Biochemist: Which surface of the target does this antibody Fv cover?

Structural biologist: A largely helical face, with adjoining loop residues, of a DUF4219 domain-containing protein from Puccinia striiformis. The structures and every effect on binding are computed from a model's assessment of the interface, not measured.

Biochemist: The target sequence is: MADYEAQTGKTNIPLLMETNFLQWSLRMLAYLRHLALSKYVLEPPLLGLAGAAAAAVATKHAEVVHILMNHIHETVFKTVVTPDIAEDPHAIWESIQSRFASASVNNKGRVWLRFM

The starting binder is: VH: EVKLHQSGAELVNPGASVKISCKAPGYTFTFSFMEWVKQRPGHGLEWIGEILPGIGLTNYNEKFKDKATFTADTSSNTAYMQLSSLTSDDSAVYYCAKDSFKYWGQGTTVTVSS VL: DIELTQSPSSMYASLGERVTITCKASQDIEVFVNWFQQKPGKSPKTLIYHAFNLADGVPSRFSGSGSGQDYSLIISSLEFEDMGIYYCLQRFGRIYTFGGGTKLELK

The predicted pose of the binder on its target:
């Protein structure tokens, strides 16, 4: 907790666990937005790029994936990150949303996921 | 279809404040950014800033940080923008927008009287 | 702040004409460009996101192209309903900025 707060500075983001999904999601979005990276989780990946543009996007994808993976508790990690999506920050984000979308709720993030 | 509904037109005196509302469907309000945009007649569009309603996080365009204040009420799915110390330069149509500008409110015309 | 220079600021075109509107960024914006259409008295309407992707319900005569700093909106065959003002927007940086607009009028 203290180490990554000192490294990141602004937002205290716990490791994702079964019990903190809503707060984790909001704090992660705030953090990524501060870094101008929230678009890589909220929007489908940019496909069909080549050359320097593709390399630049791949770098941003790797950066966001690194941030996400460093904030997922080991007990949850294998349920949301699989080899086929491990390089796609949007797919990882959607996997996390889908994993925690099973509960009936009013205006929670899980309801938001079901309508998207 | 997502519909954003803004409060009605305002005619206000110089130096006063005005508060514009924008109501969104509840299923997206709390967990995505609400954007605010200014359009003066003949001057195009300017991004004012945004709020993440679930935690009250705001990001302002530096031009507007002393002019605009964002708040949100998640119980009513309504975002607010307050404009302070109004001058004729603040006469404009103000829009809210959501989901990376995919959805736009109908606009709120603010007219600062001379 | 990332500046967007939109060209032309206004133009006249004939029905059926191919129309191209350009948007040049002060730096590489990695295809994070939206295009909007605004008709008189109406809110902006999203035409294109991610530089190339047509929004739902937008006619196929609209398309987007570009990379890096240089982006274009193309109308392949102009229709009466396409009159209005067109804007680009960059969403690459923390601070979002719009182009100055292009007013499109019937010749």
């Amino acid at each position: 907790m203290a180490d990554y707060e000192a490294q990141t500075g602004k937002t205290n983001i716990p490791l994702l666990m079964e019990t903190n999904f809503l707060q984790w999601s909001l704090r992660m979005l705030a953090y990524l937005r501060h870094l101008a990276l929230s678009k890589y989780v909220l929007e489908p990946p940019l496909l069909g790029l080549a050359g320097a543009a593709a390399a630049a996007v791949a770098t941003k994808h790797a950066e966001v994936v690194h941030i996400l993976m460093n904030h997922i508790h080991e007990t949850v990690f294998k349920t949301v990150v699989t080899p086929d999506i491990a390089e796609d920050p949007h797919a990882i984000w959607e996997s996390i949303q889908s994993r925690f979308a099973s509960a009936s709720v009013n205006n929670k993030g899980r309801v938001w996921l079901r309508f998207m | 279809e997502v519909k954003l509904h803004q409060s009605g037109a305002e005619l206000v005196n110089p130096g006063a404040s005005v508060k514009i509302s924008c109501k969104a469907p509840g299923y997206t309000f709390t967990f995505s950014f609400m954007e605010w945009v200014k359009q003066r007649p003949g001057h195009g569009l300017e991004w004012i800033g945004e709020i993440l309603p679930g935690i009250g996080l705001t990001n302002y365009n530096e031009k507007f940080k002393d002019k605009a204040t964002f708040t949100a009420d998640t119980s009513s799915n309504t975002a607010y923008m307050q404009l302070s110390s109004l001058t004729s330069d603040d006469s404009a149509v103000y829009y809210c927008a959501k989901d990376s500008f995919k959805y736009w409110g109908q606009g709120t015309t603010v007219t600062v009287s001379s | 702040d990332i500046e967007l220079t939109q060209s032309p600021s206004s133009m006249y075109a004939s029905l059926g004409e191919r129309v191209t509107i350009t948007c040049k960024a002060s730096q590489d914006i990695e295809v994070f460009v939206n295009w909007f259409q605004q008709k008189p008295g109406k809110s902006p309407k999203t035409l294109i996101y991610h530089a190339f992707n047509l929004a739902d319900g937008v006619p196929s005569r609209f398309s987007g192209s570009g990379s890096g700093q240089d982006y274009s909106l193309i109308i392949s065959s102009l229709e009466f309903e396409d009159m209005g003002i067109y804007y680009c927007l960059q969403r690459f940086g923390r601070i979002y900025t719009f182009g100055g607009g292009t007013k499109l009028e019937l010749k």

Numbering is sequential along each chain. Binder residues are labelled heavy or light, and the rest are the target's.

Is heavy Y27->L/heavy I55->V/light H50->N worth making? Heavy Y27 grazes V111, heavy I55 rests on L26, and light H50 touches L46 and hydrogen-bonds to E43.

Structural biologist: Not for binding; little difference is expected. Heavy V55 keeps L26 and light N50 keeps L46. The lost hydrogen bond may be dispensable because E43 has other partners.

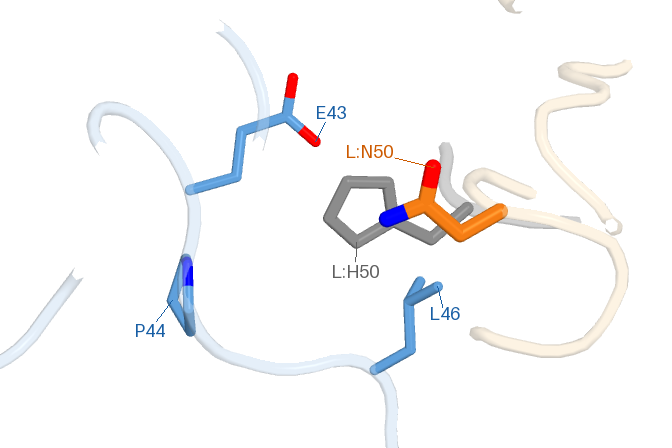
Light H50->N, old side chain gray and new orange, with target E43 and L46 in blue. These views use one predicted model apiece and draw its polar contacts as dashes; some don't hold up in repeat predictions, and the text doesn't count them.

Biochemist: Is heavy T28->N/heavy F31->Y/light F32->L expected to attach better than the start? Heavy T28 has no steady partner, heavy F31 contacts L22, L26 and K108, and light F32 covers K39, Y40 and L46.

Structural biologist: No, predicted binding is about as before. The smaller light L32 keeps only K39, and heavy Y31 loses K108. New packing elsewhere, on A30 and A56, may compensate.

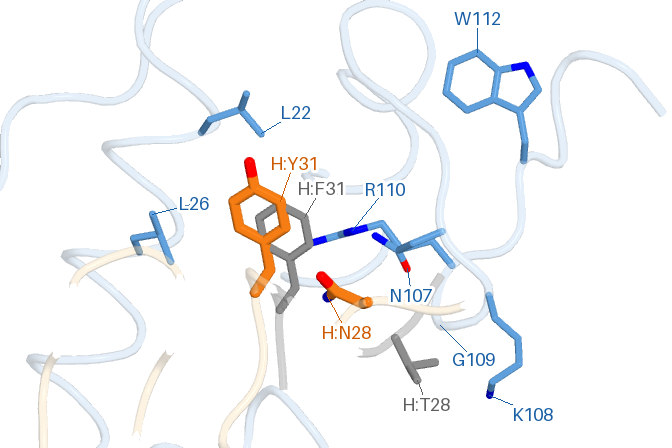
Heavy F31->Y/heavy T28->N with target L22, L26 and K108.

Biochemist: A colleague expects light F32->I/light H50->E/light F92->L to lower predicted binding. Does it? Light F32 and H50 share L46, and light F92 makes a backbone hydrogen bond with K39.

Structural biologist: Yes, predicted binding is far lower. No reliable pose emerges. A glutamate near E43 could be repelled, but that change isn't isolated.

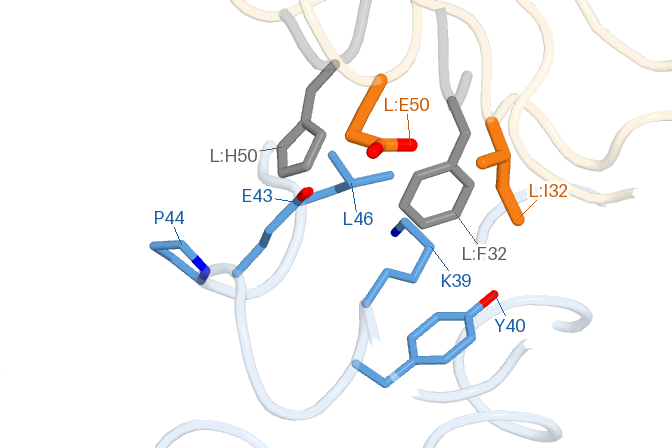
Light H50->E/light F32->I with target K39, Y40, E43 and L46.

Biochemist: Is heavy Y27->L/heavy F33->W/heavy G54->L worthwhile? Heavy F33 lies against R33, while heavy Y27 and G54 brush V111 and L26.

Structural biologist: Probably not; binding is predicted to fall sharply. The model cannot place the binder confidently, so crowding by the larger side chains is only a guess.

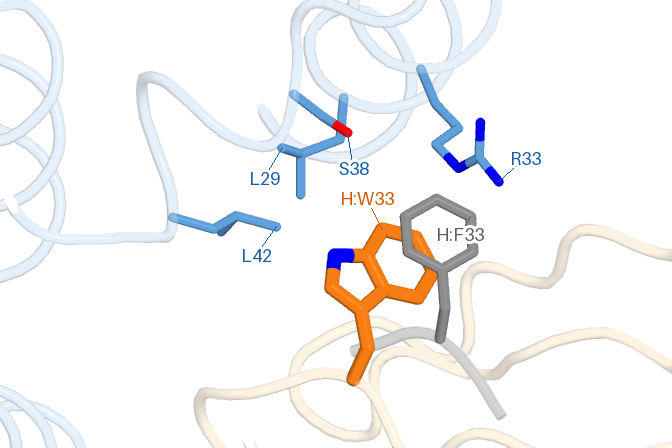
Heavy F33->W with target L29, R33 and L42.

Biochemist: Is heavy F31->W/light V31->I/light Y96->G predicted to attach better? Heavy F31 sits on L22 and L26, light V31 meets L46, and light Y96 hydrogen-bonds to R33.

Structural biologist: No, it is expected to attach far less well. The pose is uncertain, though glycine would remove a ring that supports R33.

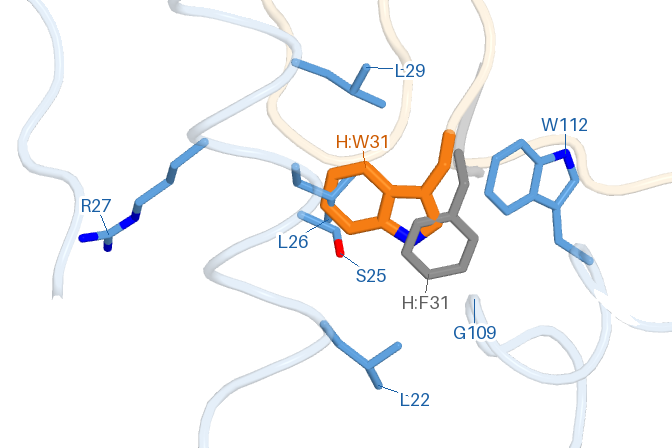
Heavy F31->W, laid onto the earlier pose, with target L22, L26 and W112.

Biochemist: Is light E30->I/light F92->E predicted to be a weaker binder, as my colleague suspects? Light E30 skims Y40, L46, A56, V57 and K60, and light F92 has that backbone bond with K39.

Structural biologist: No, it is predicted to bind more strongly and becomes the best design so far. Light I30 packs against A56, light E92 grazes A36 and K39, and heavy E35 gains a salt bridge to R33, although other R33 contacts fade. Isoleucine plausibly suits the mostly nonpolar patch, and glutamate the nearby lysine; either could be responsible.

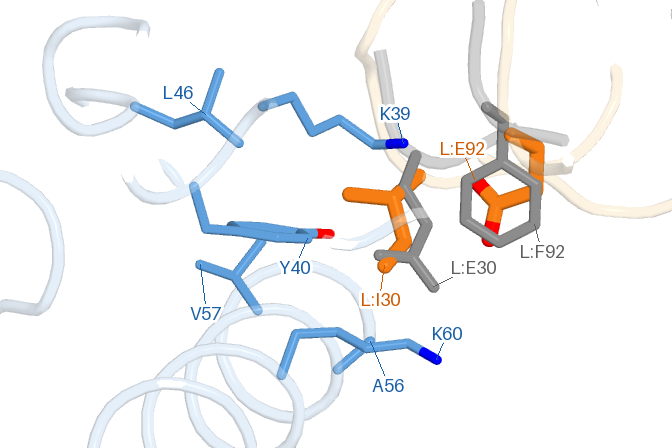
Light E30->I/light F92->E with target K39, A56 and K60.

Biochemist: On that background, is heavy L57->A/light V31->S worth it? Heavy L57 contacts A30, and light V31 contacts L46 and L49.

Structural biologist: Probably not; a large loss of binding is predicted. There is no dependable pose, but both changes remove nonpolar surface that probably covers those residues.

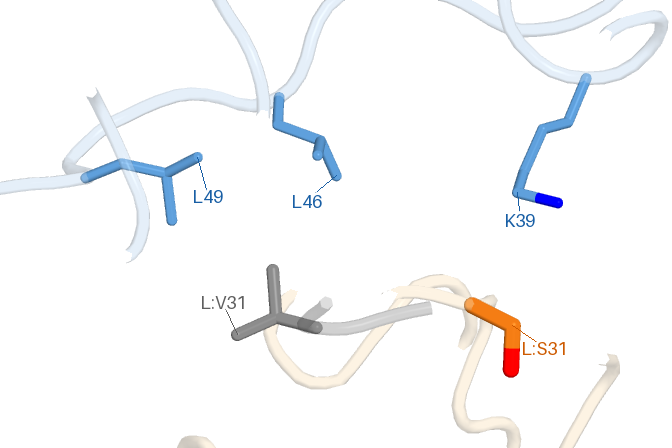
Light V31->S, laid onto the earlier pose, with target L46 and L49.

Biochemist: Does heavy F31->M/heavy K102->R/light E92->Y improve predicted attachment? Heavy F31 now touches L22, L26 and W112, heavy K102 nothing consistently, and light E92 skims A36 and K39.

Structural biologist: No, modelled attachment is much weaker. The binder shifts, heavy M31 makes only glancing contacts, and heavy E35 loses its bridge, although light Y92 regains the K39 backbone bond. Losing aromatic packing or the negative charge might explain it.

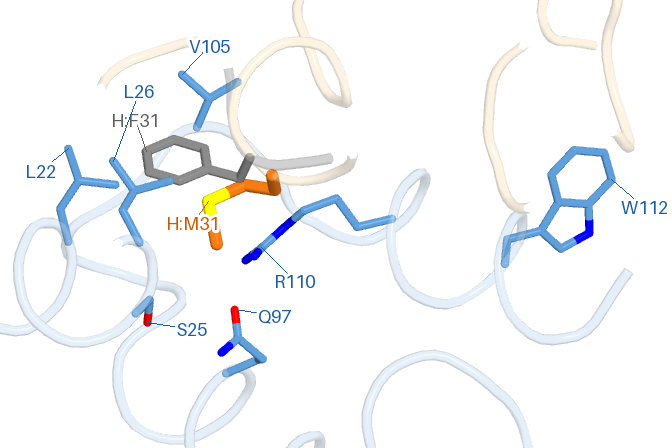
Heavy F31->M with target L22, L26 and W112.

Biochemist: My colleague expects poorer binding from heavy T28->I/heavy F29->L/heavy L52->E. Do you? Heavy T28 grazes V105 and G109, heavy F29 has no stable contact, and heavy L52 rests on L26.

Structural biologist: Yes, predicted binding is far poorer. No convincing complex forms in the model; placing a charge against L26 may be costly.

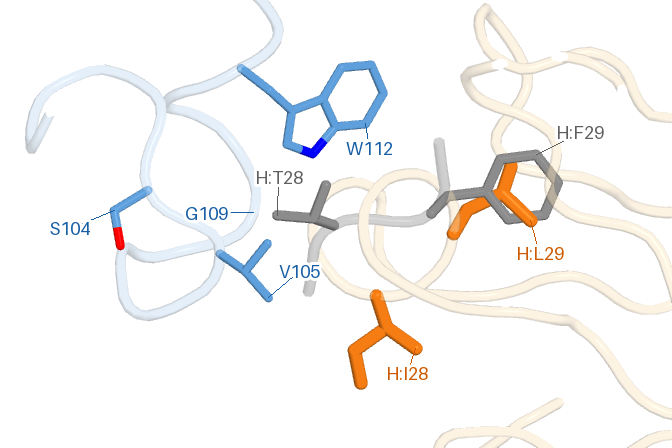
Heavy T28->I/heavy F29->L, laid onto the earlier pose, with target V105 and G109.

Biochemist: Would heavy Y27->Q/heavy N59->S/light Y96->R pay off? Heavy Y27 brushes G109, and the other two lightly touch R33.

Structural biologist: Probably not; binding is predicted to fall. In a shifted pose, heavy S59 hydrogen-bonds to R33 and light E92 pairs with K39, but heavy L52 loses L26. Light R96 finds no steady partner, perhaps because R33 repels it.

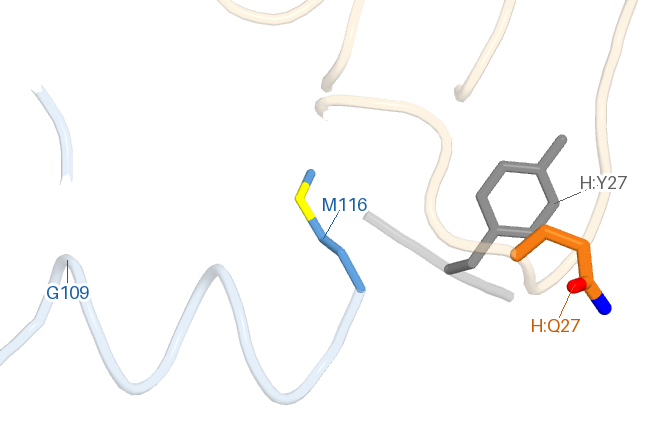
Heavy Y27->Q with target G109 and M116.

Biochemist: Is heavy E35->D/heavy L52->S/heavy S100->D expected to attach better? The old residues respectively bridge to R33, contact L26 and hydrogen-bond to E43.

Structural biologist: No, far less well in the prediction. The pose is unresolved, but heavy D35 might fall short of R33, and heavy D100 might repel E43.

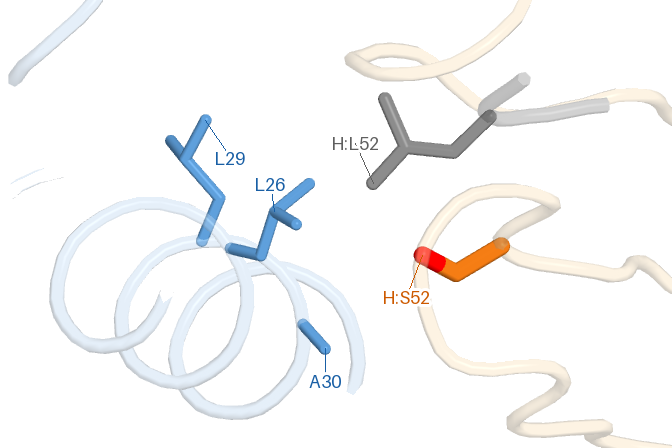
Heavy L52->S with target L26, L29 and A30.

Biochemist: Is my colleague right that heavy F33->D/heavy L57->N/light V31->Y weakens predicted binding? Heavy F33 meets R33, heavy L57 meets A30, and light V31 meets L46 and L49.

Structural biologist: Yes, a steep drop is predicted. With no trustworthy pose, I can only suspect that the two polar replacements sacrifice useful packing.

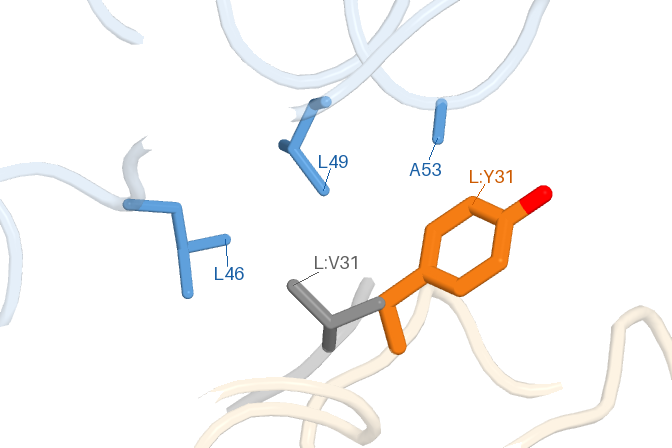
Light V31->Y with target L46, L49 and A53.

Biochemist: Is heavy Y27->M/heavy L52->M/light H50->N worth making? Heavy Y27 skims G109, heavy L52 contacts L26, and light H50 engages E43 and L46.

Structural biologist: Probably, yes. A gain in binding is predicted, making this mutant the best design so far. The binder repositions: heavy M52 reaches L29 and L42, light N50 keeps L46, and heavy M27 has no steady contact. Heavy F31 leaves L22 and L26, and heavy E35 loses its bridge. Light H50->N appeared in an earlier neutral mutant, so flexible heavy M52 fitting against two leucines is a plausible explanation, though unproven.

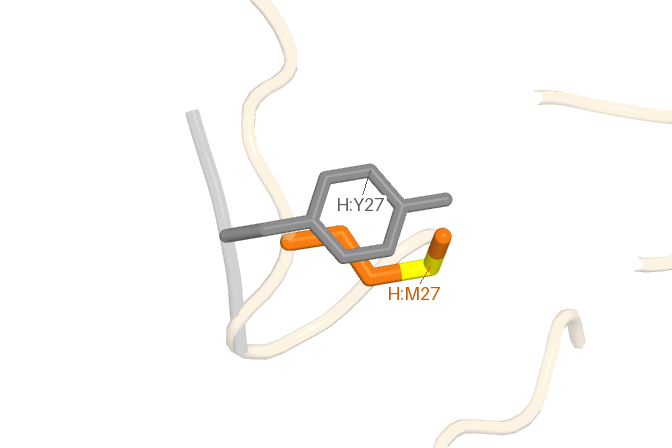
Heavy Y27->M, the old binder laid onto the new pose, with no target residue close enough to draw.

Biochemist: From there, is light F32->D/light R91->H predicted to attach better? Light F32 covers K39, Y40 and L46, while light R91 has a backbone bond with K39 and a salt bridge to E43.

Structural biologist: No, it is expected to attach less well. The pose moves and light D32 bridges to K39, but loses Y40 and L46. Light H91 keeps only the backbone bond. One new ion pair apparently cannot repay those losses.

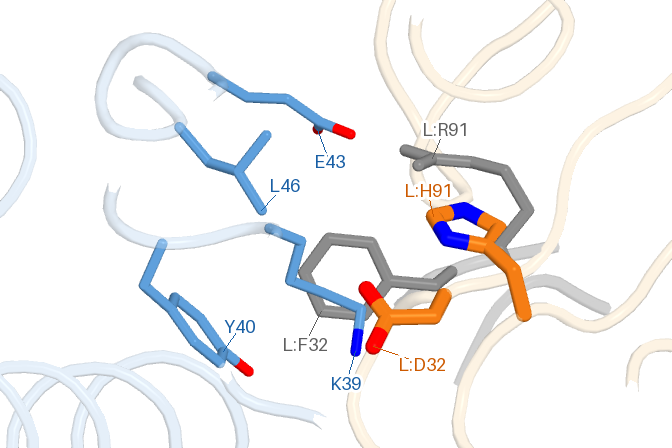
Light F32->D/light R91->H with target K39, Y40, E43 and L46.

Biochemist: Is heavy F31->M/heavy S32->P/light F32->W predicted to bind more poorly, as my colleague thinks? Heavy F31 now lies on V111 and W112, heavy S32 lacks a steady partner, and light F32 still covers K39, Y40 and L46.

Structural biologist: No, predicted binding is stronger, so these changes carry forward. Light W32 keeps all three contacts and adds a hydrogen bond to Y40, plausibly through its indole NH. Heavy M31 only grazes L113, and heavy P32 makes no lasting contact. Heavy I55 also gains W112 and light E92 bridges to K60, so tryptophan cannot take sole credit.

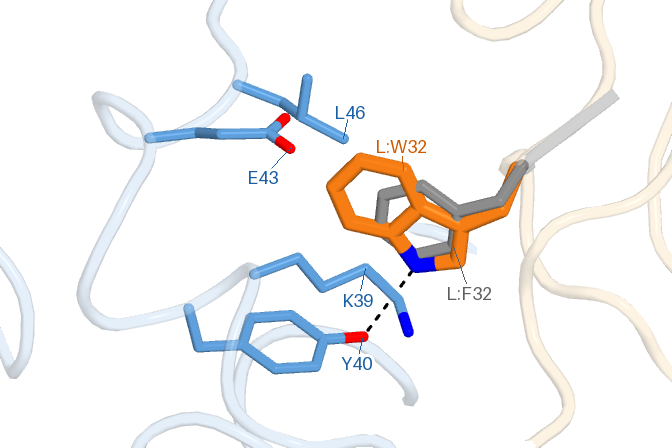
Light F32->W with target K39, Y40 and L46.

Biochemist: Is heavy T28->V/heavy F33->R/heavy L57->Y worthwhile? Heavy T28 touches nothing steadily, heavy F33 lies against R33, and heavy L57 contacts L29 and A30.

Structural biologist: Probably not; binding is predicted to fall. The pose shifts, the new heavy arginine pairs with E43, heavy Y57 contacts target L29 and R33, and heavy V28 stays unengaged. Losing the phenyl ring against target R33 may outweigh the new bridge.

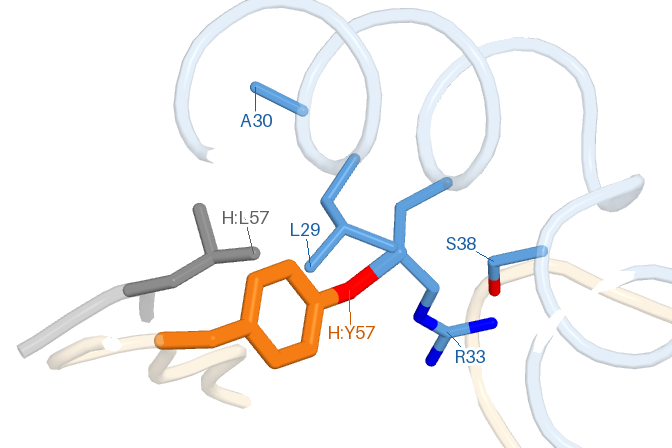
Heavy L57->Y with target L29, A30 and R33.

Biochemist: Which design is best overall?

Structural biologist: The one combining heavy Y27->M/F31->M/S32->P/L52->M with light E30->I/F32->W/H50->N/F92->E. It is predicted to bind far better than the start, with a confidently modelled interface.

Its sequence is: VH: EVKLHQSGAELVNPGASVKISCKAPGMTFTMPFMEWVKQRPGHGLEWIGEIMPGIGLTNYNEKFKDKATFTADTSSNTAYMQLSSLTSDDSAVYYCAKDSFKYWGQGTTVTVSS VL: DIELTQSPSSMYASLGERVTITCKASQDIIVWVNWFQQKPGKSPKTLIYNAFNLADGVPSRFSGSGSGQDYSLIISSLEFEDMGIYYCLQREGRIYTFGGGTKLELK

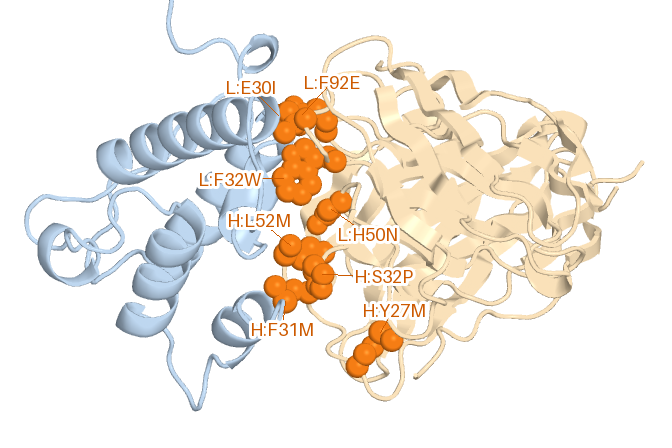
The final complex, target pale blue and binder pale orange, with side chains that differ from the start as orange spheres.

Biochemist: What does this target want from a binder?

Structural biologist: The predictions favor nonpolar side chains on two patches: heavy M52, I55 and L57 over target L26, L29, A30 and L42, and light I30 and V31 against target A56 and L49. They also favor a large aromatic, light W32, across K39, Y40 and L46.

The target's charges need partners too. R33 takes the ring of heavy F33 and the carboxylate of heavy E50, E43 takes light R91 and heavy S100, and K39 and K60 share light E92.

Avoid small or polar replacements on the nonpolar patches, acids beside E43, and removing the rings around R33. Those warnings are inferences, since every mutant combines several changes.